# A minibinder against a carrier domain, replacement by replacement

The target is a carrier domain-containing protein from a Rhodothermaceae bacterium, and the sequence used here may be just one domain of it.

Target sequence: MATTEQRFQSLLEQHLGISDPDAINSSASDLGINSVDAVSFLKEVCNEFNVNITPEDAVNLGSMRAVVDHIEAGG

Starting binder, 77 residues: SNSEADESLVAIVVRVQLPFIQNNPDNARENARQLIKLLRPDDDEDEEEDERLLERVLKQLKPEIEKAKAEGKKKAQ

The predicted pose of the binder on its target:
Amino acid sequence: MATTEQRFQSLLEQHLGISDPDAINSSASDLGINSVDAVSFLKEVCNEFNVNITPEDAVNLGSMRAVVDHIEAGG
Amino acid sequence: SNSEADESLVAIVVRVQLPFIQNNPDNARENARQLIKLLRPDDDEDEEEDERLLERVLKQLKPEIEKAKAEGKKKAQ
């Protein structure tokens, strides 16, 4: 029912308190969250979508949008 | 080898932490300590080893931490 992007945005709100719909187009550092919270959030993303994305993979992808696209491609 | 695994962990923590230092250089040490614990691939808890790895991480981050603190003082003016 919900799209991958909508589920990702729900995780942003639930775990980081971020409700801005444009946040997905920013990096975690630009949103003012710290590195520990960003890594912990990535672990929650992996649990939600049943994927394995390392923090190094997320850095290489370069944005939350790219992470969502990676998930939609099957992880 | 074990030395390659340690270098990978240190390198990953440095790479992950770097984008966050500009906005929060004062917490860099504690954030790096926690990242080592979060990203460690084994489940061995070894506080002494974590501190050695932390010092290696901080040595690599020190130039960026100092740059961010210097730039923050200029921008706060």

The site is mostly helical. On the target, Ala28, Ser29 and Asp30 lead through a loop, Gly32 to Asn34, into a helix bearing Ser35, Val36, Ala38, Val39, Leu42 and Lys43. Another helical stretch, Pro55 to Asn60, completes the surface, which the binder faces with its first two helices.

All the structures and binding effects described here are predicted by computation, and none has been measured. Each design is made from, and compared with, the best one so far, called the parent sequence.

## The polar rim

The first design carries N31T, in binder helix 2, where Asn31 only grazes the target's Asn34, Ser35 and Val36. Computed binding is about the same, so the parent sequence stays. Thr31 rests against target Asn34, but that contact seems to add little.

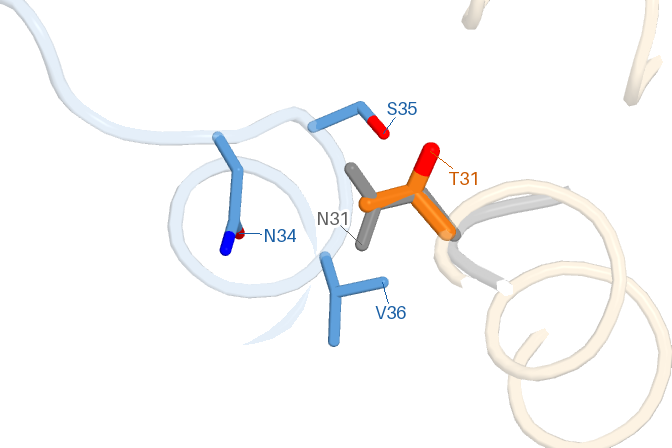
N31T beside target Asn34, Ser35 and Val36, with the old side chain in gray, the new one in orange and target residues in blue. These views use one predicted model apiece and draw its polar contacts as dashes; some don't hold up in repeat predictions, and the text doesn't count them.

R15I replaces an arginine in helix 1 that makes a salt bridge with target Glu56 and a hydrogen bond to target Asn60. Again computed binding hardly moves, and the replacement is not kept. Ile15 only skims target Glu56 and Val59. The lost polar bonds are probably worth little, as is common where water competes for the same groups.

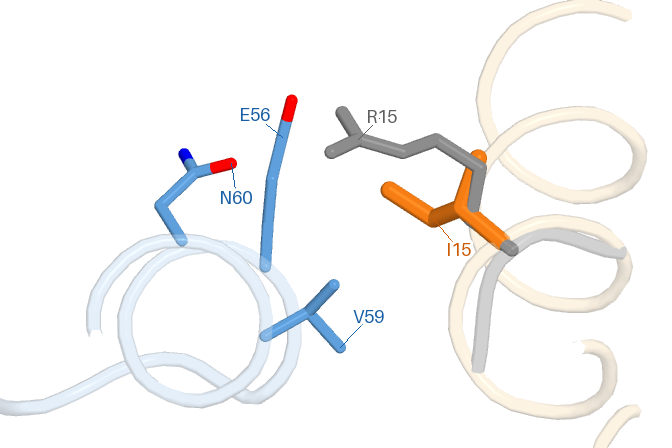
R15I with target Glu56, Val59 and Asn60.

Q22K+N24D alters the end of helix 1 and the following loop. Binder Gln22 has no lasting contact with the target, and Asn24 just brushes target Asn34. Computed binding goes up, and this becomes the parent sequence. Lys22 lies against target Ser29 and pairs with the negative charge of Asp30, while Asp24 packs against target Asn34 and hydrogen-bonds to it. Between them, binder Asn23 gains contact with target Gly32 and a hydrogen bond to the Ile33 backbone. Binder Gln17 trades its hydrogen bond to target Ser35 for packing. The whole turn seems to fit the target's loop better, though neither replacement can be credited separately.

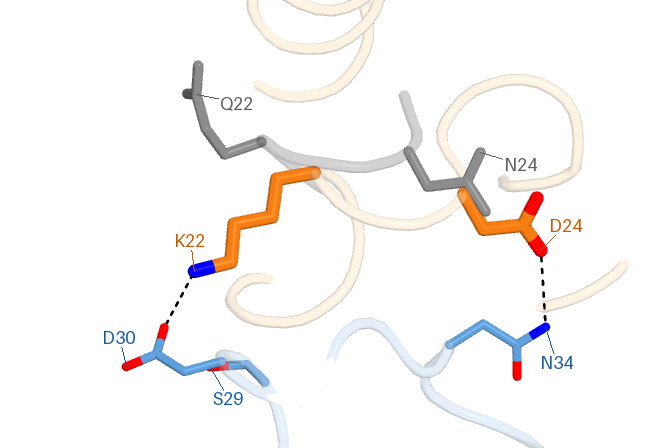
Q22K+N24D with target Ser29, Asp30 and Asn34.

Next comes N23L+L38E. Binder Asn23 hydrogen-bonds to the target backbone at Ser29 and Ile33 and sits against Gly32 and Ile33, while Leu38, in helix 2, leans on target Val39. Computed binding goes down sharply, and both replacements are dropped. Leu23 touches only target Ser29, binder Lys22 loses its contacts, and Glu38 forms a salt bridge with target Lys43. A leucine side chain cannot hydrogen-bond to backbone, which makes position 23 the likelier cause, although Glu38 may contribute.

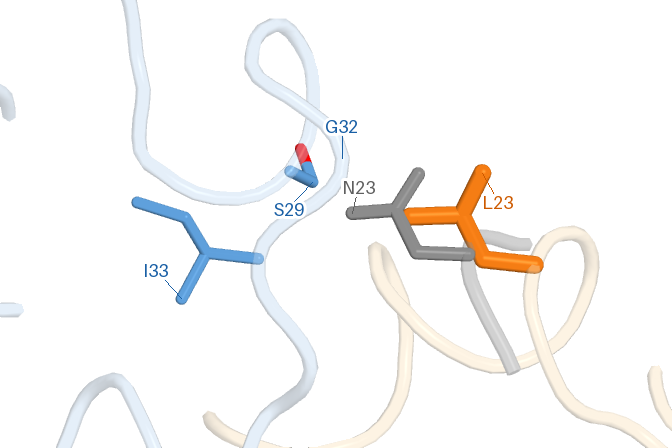
N23L with target Ser29, Gly32 and Ile33.

R15Q+L38A shortens both the arginine that reaches target Glu56 and Asn60 and the leucine on target Val39. With computed binding essentially level, the parent sequence stands. Gln15 keeps only the hydrogen bond to Asn60, and Ala38 makes no persistent contact. Neither the salt bridge nor the leucine's packing appears essential.

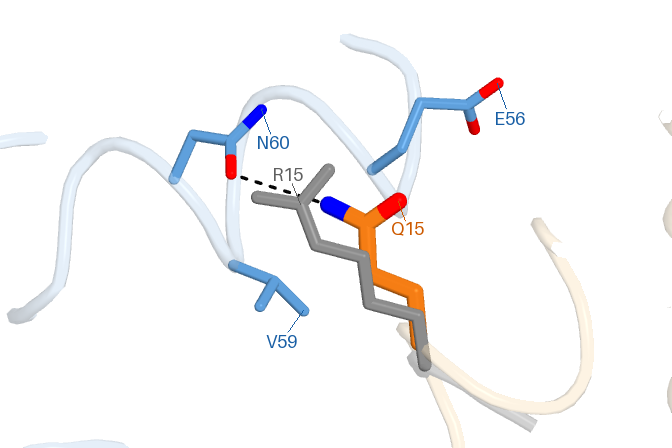
R15Q with target Glu56, Val59 and Asn60.

A turn earlier in helix 1, I12T replaces an isoleucine that scarcely reaches target Glu56. There is no real change in computed binding, and Ile12 stays. Thr12 packs against Glu56 and hydrogen-bonds to it, perhaps gaining no more than it costs to displace water from the two groups.

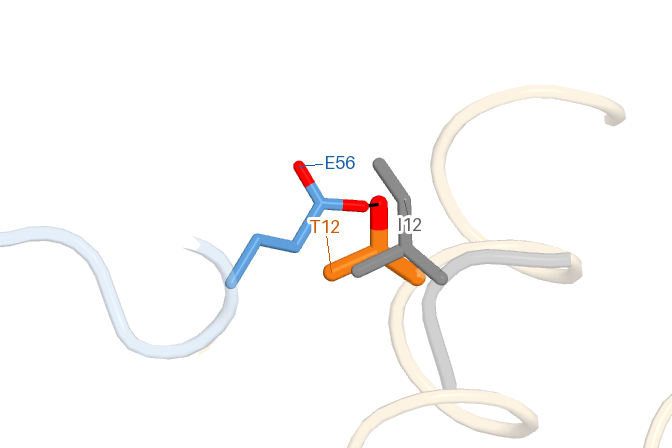
I12T with target Glu56.

## The middle of the interface

F20H+N31L involves both helices. Binder Phe20 nestles among target Ala28, Ser29, Ile33, Asn34, Ser35 and Ala38, and in this parent sequence Asn31 rests on target Val36. Computed binding goes down steeply, and the pair is discarded. The binder can no longer be placed reliably, so no new contacts can be read. The smaller, more polar histidine plausibly fills the phenylalanine's niche poorly, but an effect of Leu31 cannot be excluded.

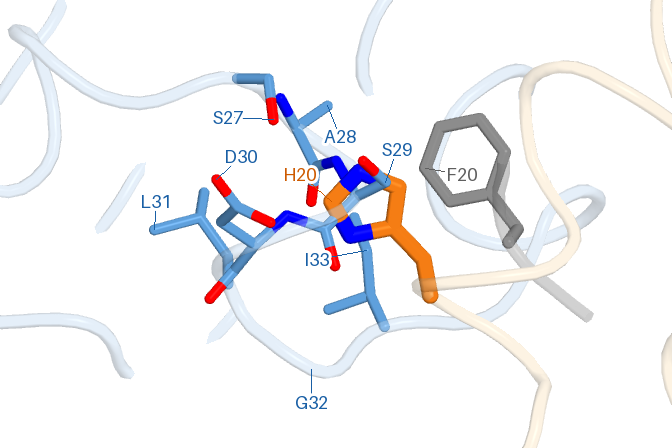
F20H laid onto the parent's pose, with target residues Ser27 through Ile33.

I12V+L35R trims the isoleucine near target Glu56 and replaces binder Leu35, which lies across target Ser35, Val36 and Val39. Here too computed binding goes down a long way, and neither replacement is kept. The predicted placement is uncertain. A charge forced against the target's valines is the more likely problem, since position 12 tolerates threonine, though this design alone cannot separate the two.

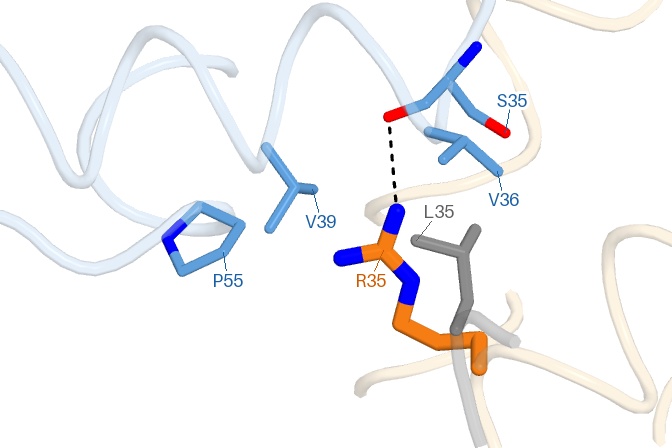
L35R with target Ser35, Val36, Val39 and Pro55.

## Along helix 1

S8R lengthens a serine near the start of helix 1 that has no regular partner on the target. Computed binding goes up, and Arg8 joins the parent sequence. It forms a salt bridge with target Glu56. Presumably the long, positive side chain helps because it adds an attraction without giving up an existing contact.

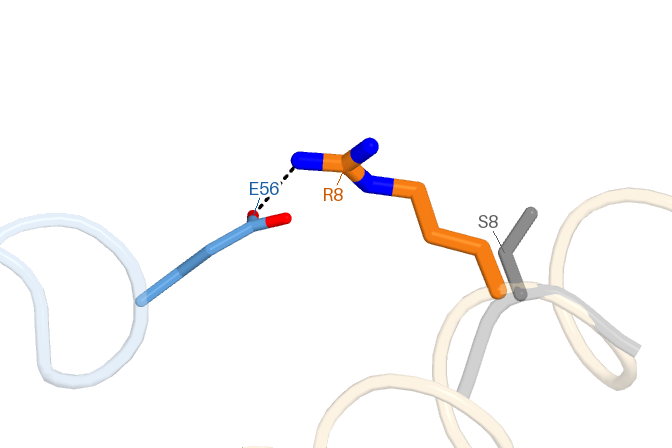
S8R with target Glu56.

P19H replaces a helix 1 proline that lightly touches target Ser29. Computed binding goes down, so the proline is retained. His19 makes a backbone hydrogen bond with Ser29 and meets target Val59, and binder Leu38 picks up target Lys43. However, binder Val16 leaves target Pro55, and Gln17 switches from packing against target Ser35 to hydrogen-bonding with it. Such scattered changes suggest that the helix settles differently, and less favorably, without its proline.

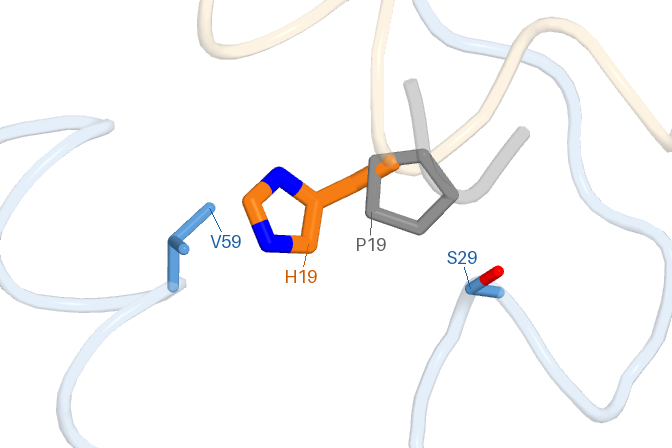
P19H with target Ser29 and Val59.

## The face of helix 2

L38Y puts an aromatic ring in place of the leucine beside target Val39. Computed binding holds about steady, and the parent sequence is unchanged. Tyr38 contacts the same valine, while binder Asn23 gains packing with target Ile33 and binder Leu35 loses it with target Val36. Taken with the alanine variant, this suggests an edge position with little preference for size.

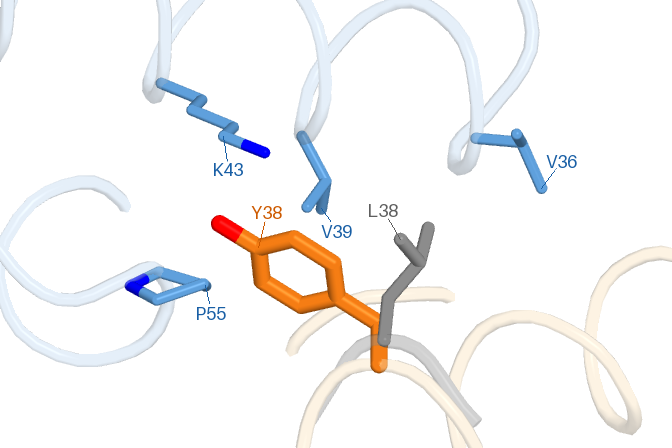
L38Y with target Val36, Val39, Lys43 and Pro55.

Its neighbor, binder Leu39, rests on target Pro55, and L39W enlarges it. This time computed binding goes down, and the leucine stays. Trp39 still meets Pro55 but finds no new partner, and binder Leu38 comes off target Val39. The indole may be too bulky to let the helix sit close.

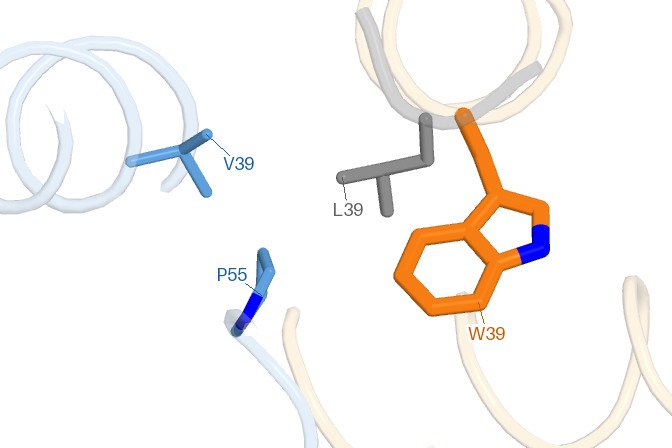
L39W with target Val39 and Pro55.

L35K changes only the leucine covering target Ser35, Val36 and Val39. Computed binding goes down heavily, and the design is set aside. No dependable arrangement of the complex emerges. Here the loss belongs to position 35 alone, probably because lysine brings a charge onto a largely nonpolar patch with nothing to balance it.

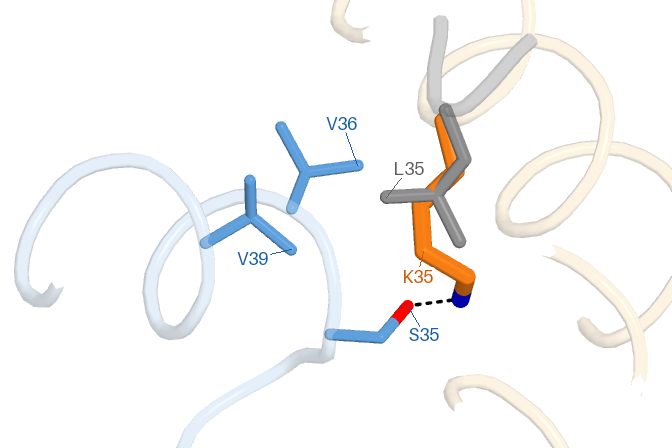
L35K with target Ser35, Val36 and Val39.

## Between and beside the target's helices

In V16W+G72K, binder Val16 starts out against target Pro55, while Gly72, in helix 3, has no stable contact with the target. Computed binding goes up, and both replacements enter the parent sequence. Trp16 spans target Ser35, Ala38, Val39 and Leu42 on one side and Pro55, Ala58 and Val59 on the other, and hydrogen-bonds to the Ser35 backbone. Binder Leu39 gains target Val39 and binder Asn23 gains packing with target Ile33, although Arg15 loses its salt bridge to target Glu56. The indole appears to fill a hydrophobic hollow that valine leaves mostly empty. Lys72 makes no lasting contact, so the tryptophan is the likelier source of the gain, but it is not tested alone.

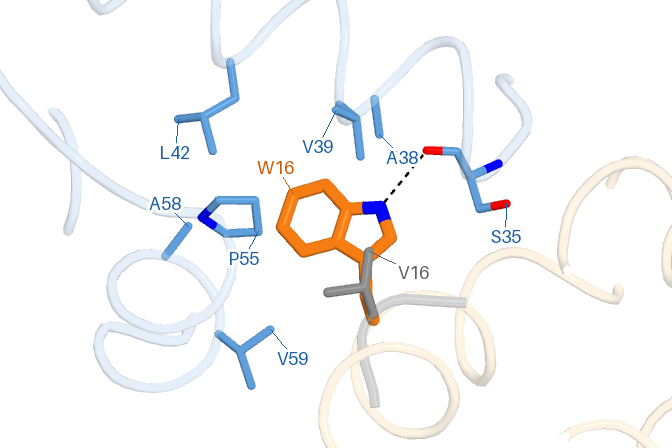
V16W with target Ser35, Ala38, Val39, Leu42, Pro55, Ala58 and Val59.

L35Q puts a neutral, polar side chain where leucine meets target Ser35, Val36 and Val39. Computed binding goes down by a wide margin, and Leu35 remains. Gln35 only grazes Val39, binder Trp16 and Gln17 lose their packing with target Ser35, and binder Lys22 loses its packing with target Ser29. Since glutamine is uncharged, the common problem at this position seems to be the loss of hydrophobic contact.

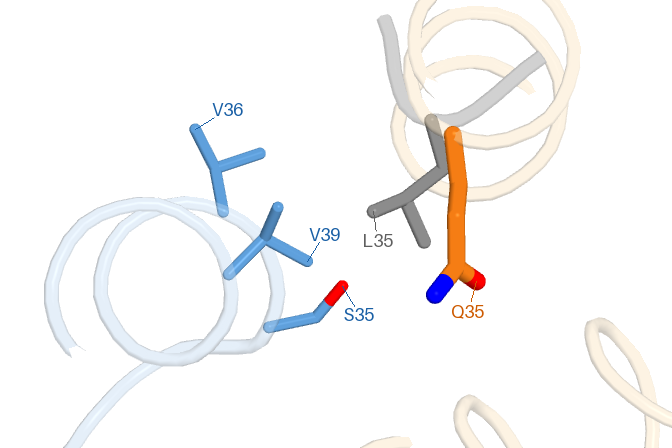
L35Q with target Ser35, Val36 and Val39.

P19R returns to the binder proline and its faint contact with target Ser29. With arginine there, computed binding goes down, and the parent sequence is kept. Like histidine, Arg19 makes a backbone hydrogen bond with Ser29 and reaches target Val59. Meanwhile binder Trp16 loses target Leu42, and Gln17 again exchanges packing for a hydrogen bond at target Ser35. The new contacts may come at the expense of the helix's fit.

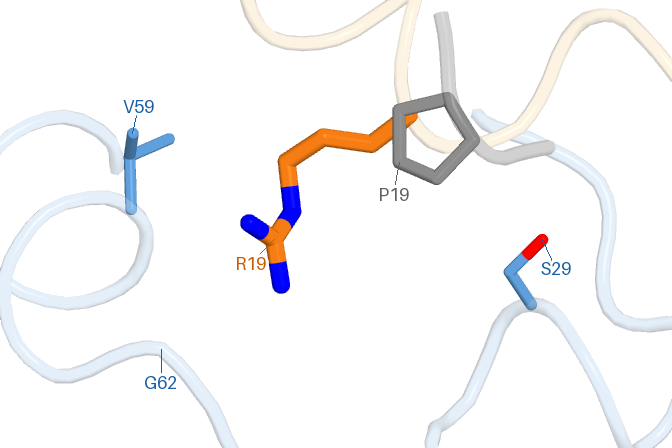
P19R with target Ser29, Val59 and Gly62.

P19Q places glutamine at the same spot, next to target Ser29. Computed binding goes down once more, and the replacement is not adopted. Gln19 makes the backbone hydrogen bond without packing against target Val59, and binder Trp16 and Gln17 change just as they do with arginine. Such different side chains giving the same result suggests that proline matters for the shape it imposes on the backbone.

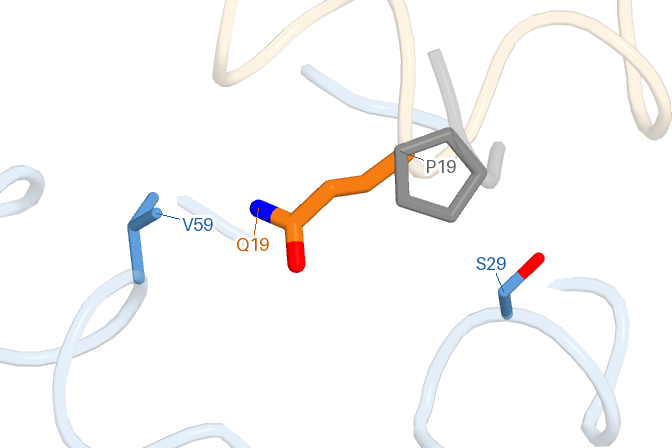
P19Q with target Ser29 and Val59.

## The whole interface

The best design overall is the starting binder with S8R+V16W+Q22K+N24D+G72K. Its computed binding is far above that of the start, and its interface is predicted with confidence.

Final sequence: SNSEADERLVAIVVRWQLPFIKNDPDNARENARQLIKLLRPDDDEDEEEDERLLERVLKQLKPEIEKAKAEKKKKAQ

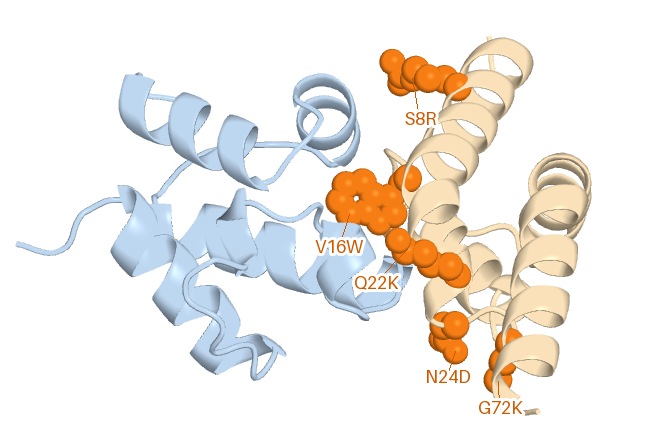
The whole final complex, with the target in pale blue, the binder in pale orange and side chains that differ from the start as orange spheres.

The predictions favor a binder with a closely fitted hydrophobic center. That means tryptophan at position 16 between the target's helices, phenylalanine at 20 against the target's loop and its flanks, leucine at 35 on target Val36 and Val39, and leucine at 39 on target Pro55. The evidence is most direct for the leucines, because positions 16 and 20 change only alongside other replacements.

At the rim, they favor binder Asn23 bonding to the target backbone, flanked by Lys22 facing target Asp30 and Asp24 facing target Asn34. Arginine at binder position 8 also raises computed binding, although its salt bridge to target Glu56 is not among the final model's steady contacts. Binder positions 12, 15, 31 and 38 each tolerate some change, and a new contact is no guarantee of a predicted gain.

The choices the predictions argue against are a polar or charged residue at binder position 35, tryptophan's bulk at 39 and, less certainly, the loss of Phe20 or Asn23. They also favor keeping Pro19, which hardly touches the target but appears to hold its neighbors where they pack best.